Target, a Rieske (2Fe-2S) protein from Sphingomonadales: MIKDAETVKIAVAPLTDIPENGTRTFALHGKSVLVARTPAGVFAIENRCSHALQALEGGKLKGFHIFCPAHGVRFDMRDGSAMGRLTKLPINVWDVEIIDGVIHIGIDVE

Starting antibody Fv: VH: EVQLVESGGGLVQPGGSLRLSCAASGFTSNNKITHWVRQAPGKGLEWVGWINPKDGVTDYADSVKGRFTISADTSKNTAYLQMNSLRAEDTAVYYCARYKNYNYYWGQGTLVTVSS VL: DIQMTQSPSSLSASVGDRVTITCRASQDEDGEVAWYQQKPGKAPKLLIYSNDYLASGVPSRFSGSGSGTDFTLTISSLQPEDFATYYCQQLLDYRLTFGQGTKVEIK

This is the structural model for those sequences.
């Protein structure tokens, strides 16, 4: 039986804790969440490549994409879609808000 | 179904101002970045700028920087393009575009004519 | 900033012809492009994304190829509805960077 997920907005860290054009990982409600800070804003994505099941932490950021360190599979951080030829399986993404300089992430809880 | 609708175009004199709206529906809450793209008569597509409404971050083409401002009202799922100090070369159809599922979706466009 | 140089700027062709349009990015060997078709008075329509994936509902006579900085759109057998202007779009920057367009006209 599948129920509608409840979303909880969680204060995670000050924006300044994330390197410019960089990432930092957080454990939130049993999920490994990678937070990317880019010139286009902050994105929260699943810290796991859907192709190799390897962590995305340390992956190259280019435009709206993060590259998996292992095989160069890339994901669009706006919706988690897999780009390129190696997989079509997306990754999870979560809503981000910046409130008074603090990153808040909307995480589904059951 | 995804839908984008531009409005607010019209005739304006050089040096004047105009505000365009882009109303969006059918997009998920976690991707609201909106781009403005324009096309002068008989010319190609020119990116104007974008806004990420989650944190208000914007970027602009050099041709409009300092004259145009992009804003958003997330409660209405609407982005705005405030155009000031308009010039004849700003005459164009203005589209908004938003990414979803490997694709940029476009509105129908709204015409802005800058003429004496 | 990445610039996209598209060629030719226009071409004339007959129904049934094979048409090839090229697009070159000024940099970035990881490049990805989309291709769009635009008819007068209409917004651009996606044909190809991520270099060579056919968008939903697009006829199989359209195909994309290329990698790095050089990309190609091919129409294998031109149909009357394919007379339009075609644009490439670079996908790896925050900006939407377009080629200048290729107008395909009836001969």

The target site combined strands and loops. It offered a largely nonpolar patch around A40, F43 and F64, basic residues including K60, K62, R74, R78, R85 and K88, and acids such as D79 and D95. Numbering runs sequentially along each chain, without an antibody scheme.

All structures and binding changes here were predicted by a computational model, and none was measured. Each variant was made from the current lead, the best design up to that point.

## Variant 1

Heavy-chain N52F and D55F left the calculation about indifferent, so the starting design stayed. Position 52 traded a hydrogen bond to the target's A40 backbone for packing against F43, while F55 settled onto target G41, V42 and I98, which the aspartate had only grazed. Heavy-chain I33 lost its own contact with F43, so gains and losses may have cancelled.

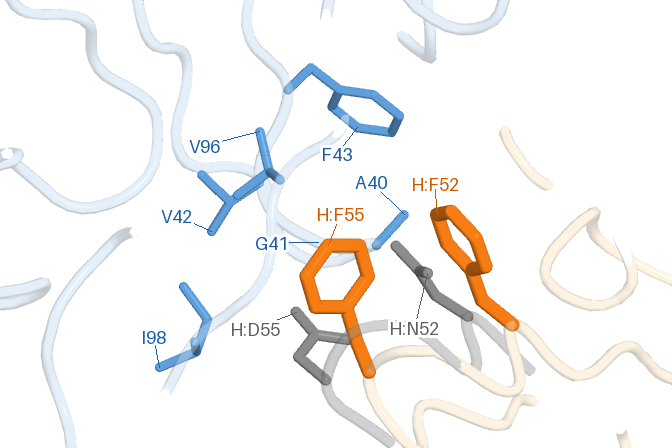
Heavy-chain N52F and D55F, with old side chains in gray, new ones in orange, and target residues including A40, F43 and I98 in blue. These views use one predicted model apiece and draw its polar contacts as dashes; some don't hold up in repeat predictions, and the text doesn't count them.

## Variant 2

Light-chain D30A with Y94Q was strongly disfavored. D30 had formed salt bridges with target K60 and K62, and Y94 had lain against target T38, P39, A40, G63 and F64. Removing both a charge and a broad aromatic surface probably cost too much, but the variant could not be placed reliably, leaving its contacts unknown.

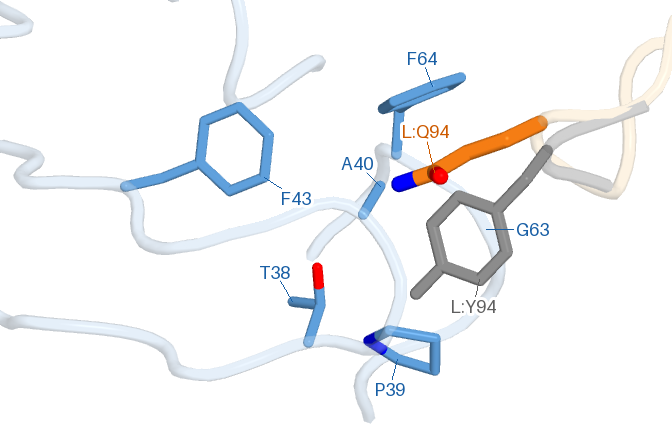
Light-chain Y94Q, overlaid on the earlier pose near target P39, A40 and F64.

## Variant 3

The calculation favored heavy-chain Y99A with N101S, and both entered the current lead. Y99 had packed against target D76, R78 and D79 and hydrogen-bonded to S81, whereas alanine hardly reached R78. Heavy-chain position 101 kept its bond to target D79, which used the binder's backbone. Small gains appeared elsewhere, including heavy-chain N30 against target V93, but the contacts did not clearly explain the improvement.

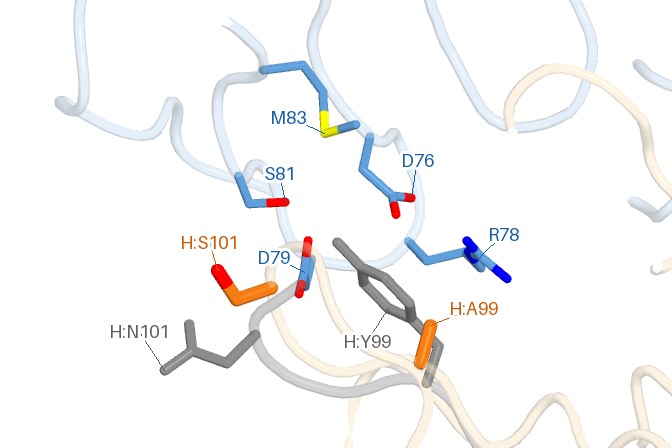
Heavy-chain Y99A and N101S beside target D76, R78, D79 and S81.

## Variant 4

Heavy-chain I33Y and A99I were disfavored together. Y33 retained the packing on target F43, F64 and R78 and added a hydrogen bond to the A40 backbone, while I99 rested against R78. More contact thus brought no predicted benefit, perhaps because two enlarged side chains crowded the same arginine.

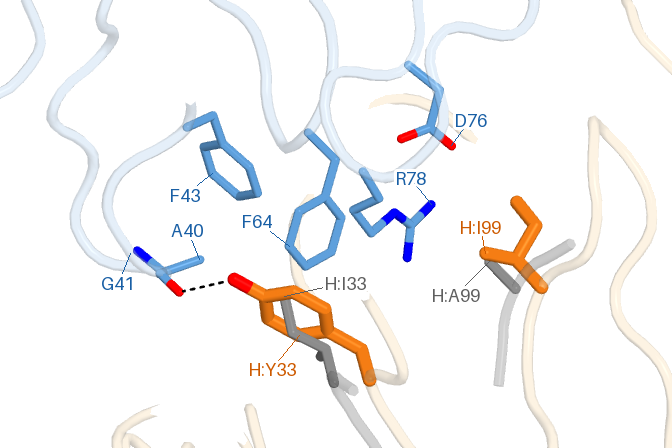
Heavy-chain I33Y and A99I with target A40, F43, F64 and R78.

## Variant 5

Heavy-chain K54S, joined by light-chain S50E and L91E, was favored, and all three were carried forward. S54 gave up the lysine's salt bridge to target D95 but hydrogen-bonded to the backbone of V96 and I98, while heavy-chain K32 took over D95.

Where light-chain S50 had only brushed the target, E50 packed against M83, bonded to the G84 backbone and paired with K88. E91 made little contact. An acid plausibly suited that basic target loop, although no single swap could be credited.

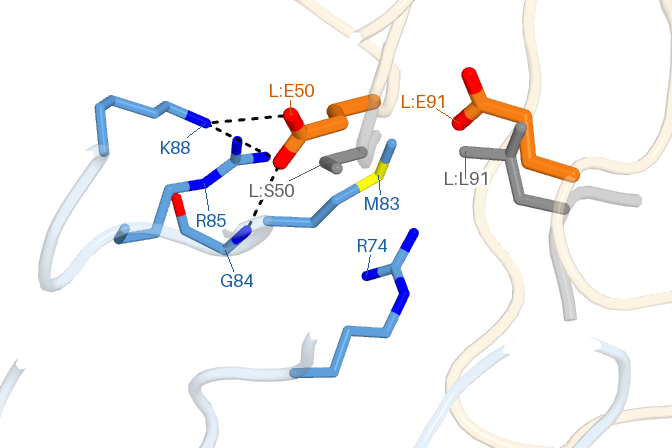
Light-chain S50E and L91E with target R74, M83, G84 and K88.

## Variant 6

Pairing heavy-chain K32Y with light-chain D52E was heavily disfavored by the calculation. K32 had engaged target D95 and the V96 backbone, and D52 had formed a salt bridge with target R85. Tyrosine removed a charge, while glutamate kept one but extended its reach. With no dependable pose, either could have been responsible.

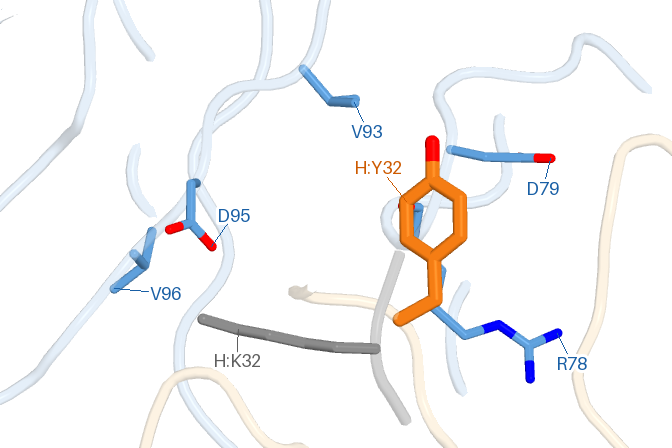
Heavy-chain K32Y, superimposed on the earlier pose near target D95 and V96.

## Variant 7

Heavy-chain Y102R and Y104H plus light-chain Y94R were disfavored by a wide margin. Y102 had made little contact, but Y104 had hydrogen-bonded to target R78 and Y94 had covered the nonpolar patch. No trustworthy pose emerged. Adding arginines against an already basic surface may have compounded the loss of the tyrosines.

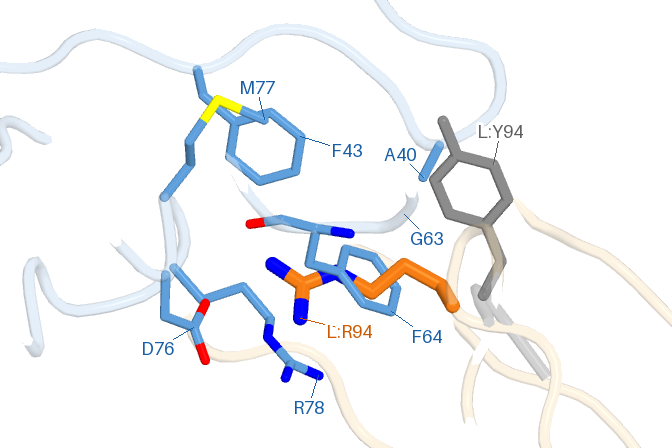
Light-chain Y94R, set on the earlier pose beside target F64, D76 and R78.

## Variant 8

The calculation sharply disfavored heavy-chain V57M with light-chain E29Q and Y94L. V57 had touched target A40, and E29 had made a salt bridge with target K62 that a neutral amide cannot form. The new placement was uncertain. Leucine, though hydrophobic, may have been a poor substitute for the flat ring of Y94, but the accompanying swaps clouded that inference.

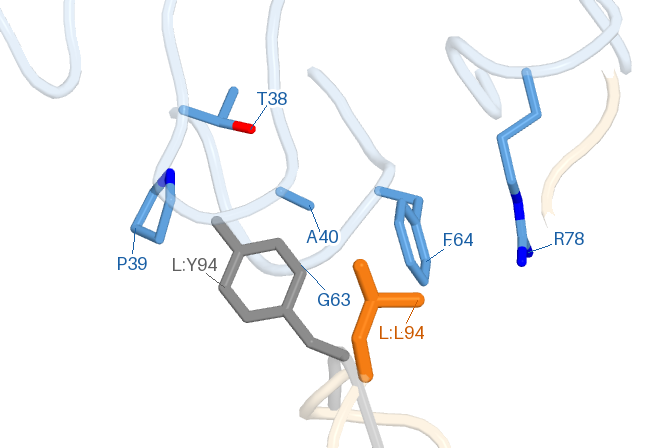
Light-chain Y94L, overlaid on the earlier pose by target P39, A40, G63 and F64.

## Variant 9

Heavy-chain N52Q and light-chain D52N were strongly disfavored as a pair. The first lengthened the amide that had bonded to the target's A40 backbone, and the second neutralized the partner of target R85. The complex could not be modelled confidently, suggesting that even conservative changes in reach or charge could matter here.

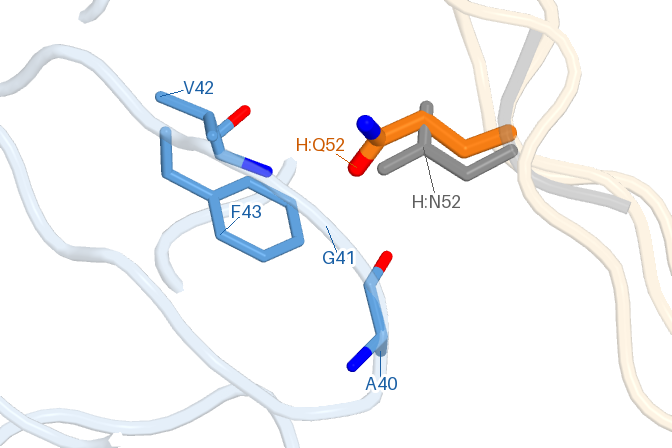
Heavy-chain N52Q, placed on the earlier pose near target A40, G41 and F43.

## Variant 10

Light-chain E50W with Y53M was heavily disfavored. Tryptophan lay against target S81, A82 and M83 but lacked the glutamate's bonds to G84 and K88. Y53 had contacted target R85 and K88, whereas methionine found no stable partner. Nonpolar bulk apparently could not replace polar pairing with this loop.

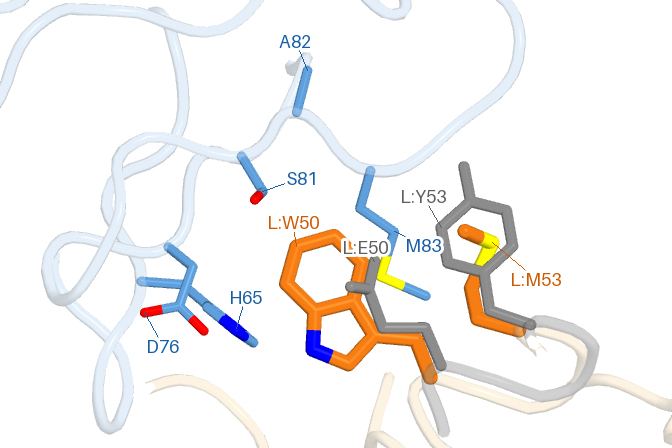
Light-chain E50W and Y53M near target S81, A82 and M83, with the old binder overlaid on the new pose.

## Variant 11

Combining heavy-chain N30I with light-chain E32D and D52Q left the design greatly disfavored. The pose shifted, and the shortened acid at light-chain 32 paired with target K62 instead of R74. I30 lost the asparagine's contacts with target R78, V93 and D95, and Q52 lost R85. Light-chain E50 also parted from target K88, so one new salt bridge seemingly could not offset the wider disruption.

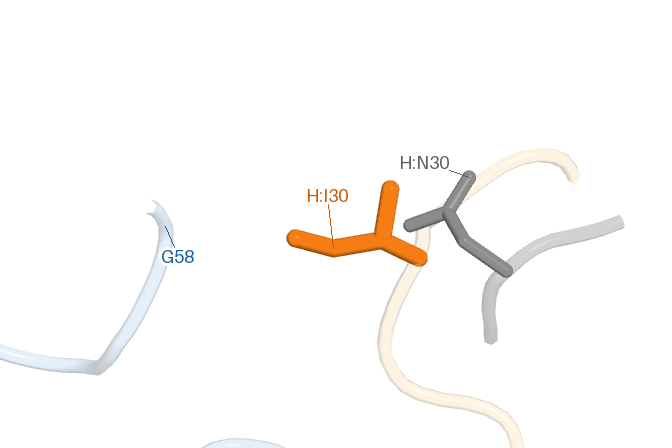
Heavy-chain N30I and target G58, with the old binder superimposed on the new pose.

## Variant 12

The calculation strongly disfavored heavy-chain N52A with light-chain L92W and D93W. Alanine removed the amide that had bonded to target A40. L92 had sat against target K62, H65 and R74, while D93 had scarcely met the target. Two tryptophans might have been too bulky there, though no reliable structure was available to show it.

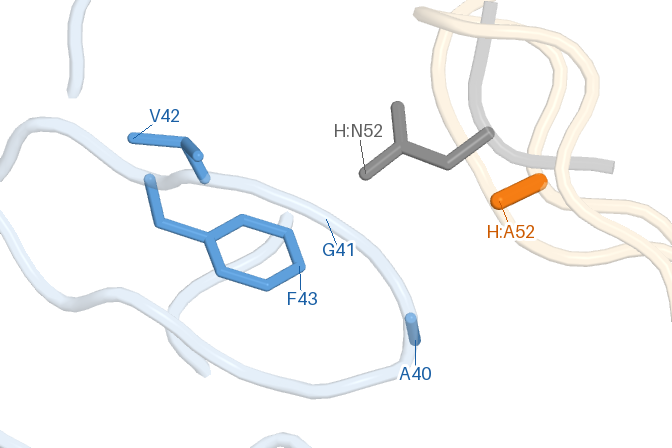
Heavy-chain N52A beside target A40, G41, V42 and F43.

## Variant 13

Heavy-chain S29I and N52E, together with light-chain E50S, were sharply disfavored. S29 had been peripheral, but N52E put a charge beside the nonpolar patch, and E50S removed the acid paired with target K88. Those two swaps seemed the likelier causes, although the pose remained unresolved.

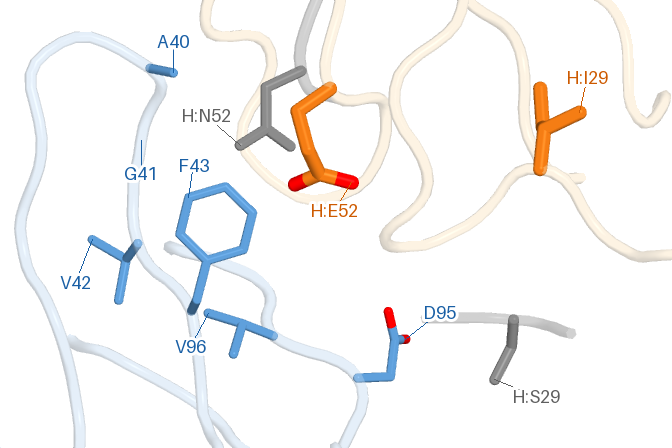
Heavy-chain S29I and N52E, laid over the earlier pose with target A40, F43 and D95.

## Variant 14

Heavy-chain K32Y, I33F and D55Q came out roughly neutral and were not kept. F33 added target A40 to its packing, and Q55 extended beyond target I98 to G41 and V42, bonding to the V42 backbone. Y32 lost the lysine's bonds to target D95 and V96, possibly offsetting those gains. That K32Y was tolerated here cast suspicion on light-chain D52E in variant 6.

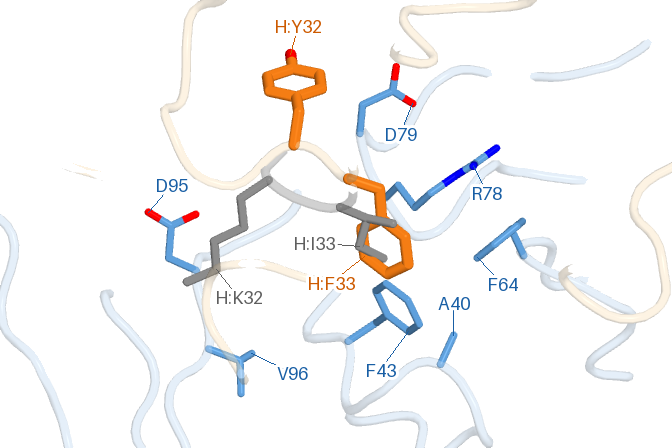
Heavy-chain K32Y and I33F with target A40, F43, F64 and D95.

## Variant 15

Heavy-chain D55Q, K100A and N103F were favored by the calculation and joined the current lead. Q55 again packed against target G41, V42 and I98 and bonded to the V42 backbone. Before and after, heavy-chain position 100 only skimmed target D79 and position 103 had no lasting contact, so any effect of theirs was probably indirect.

Heavy-chain N30 gained a hydrogen bond to target D95 as heavy-chain K32 lost its salt bridge there. Since D55Q had also appeared in a neutral variant, it could not take sole credit.

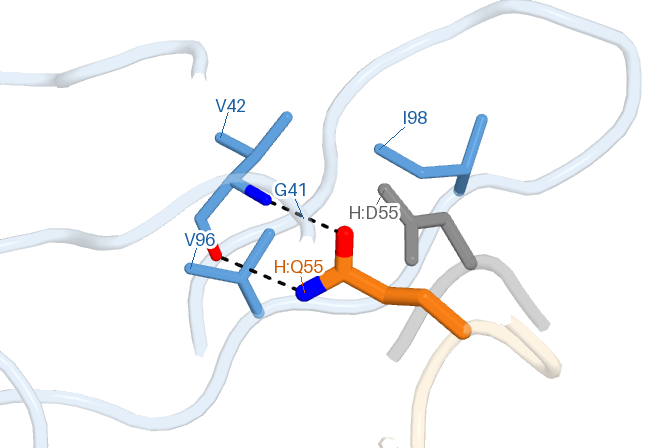
Heavy-chain D55Q beside target G41, V42, V96 and I98.

## The final design and the target's preferences

Variant 15 was the best overall, strongly favored over the start and with a confidently predicted interface. It carried heavy-chain K54S, D55Q, Y99A, K100A, N101S and N103F, plus light-chain S50E and L91E.

Final sequence: VH: EVQLVESGGGLVQPGGSLRLSCAASGFTSNNKITHWVRQAPGKGLEWVGWINPSQGVTDYADSVKGRFTISADTSKNTAYLQMNSLRAEDTAVYYCARAASYFYYWGQGTLVTVSS VL: DIQMTQSPSSLSASVGDRVTITCRASQDEDGEVAWYQQKPGKAPKLLIYENDYLASGVPSRFSGSGSGTDFTLTISSLQPEDFATYYCQQELDYRLTFGQGTKVEIK

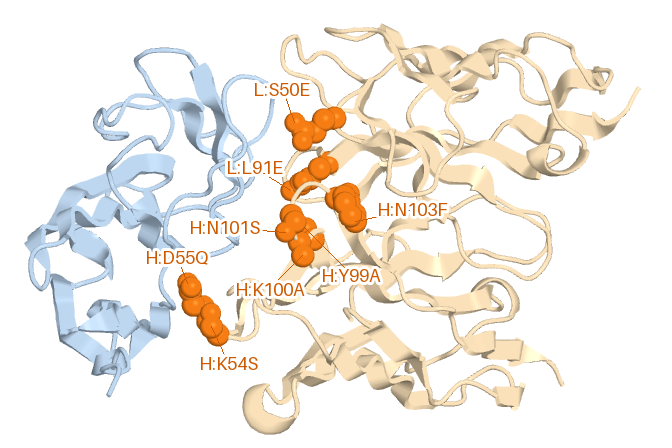
The whole final complex, with the target in pale blue, the binder in pale orange and side chains that differ from the start as orange spheres.

The predictions favored an acidic light chain facing the target's basic residues. In the final model, light-chain D28 paired with target K62, D30 with K60 and K62, E32 with R74, E50 with K88, D52 with R85, and E91, initially a marginal contact, with R78. Light-chain Y53 lay along target R85 and K88, while light-chain Y94 and heavy-chain I33, W50 and V57 covered the nonpolar patch.

On the heavy chain, the predictions favored neutral polar side chains that could reach the target backbone: N52 to A40, S54 to V96 and Q55 to V42. Phenylalanines at 52 and 55 were tolerated together, so packing might substitute there. Heavy-chain N30 and Y104 supplied hydrogen bonds to target D95 and R78, and the favored designs had a small alanine at heavy-chain 99.

The changes to avoid, by these predictions, were replacing light-chain Y94 or E50, altering the length or charge of light-chain D52, and enlarging heavy-chain 33 and 99 together. Because every variant combined swaps, each preference remained an inference, but together they pointed to well-placed acids around a closely fitted nonpolar patch.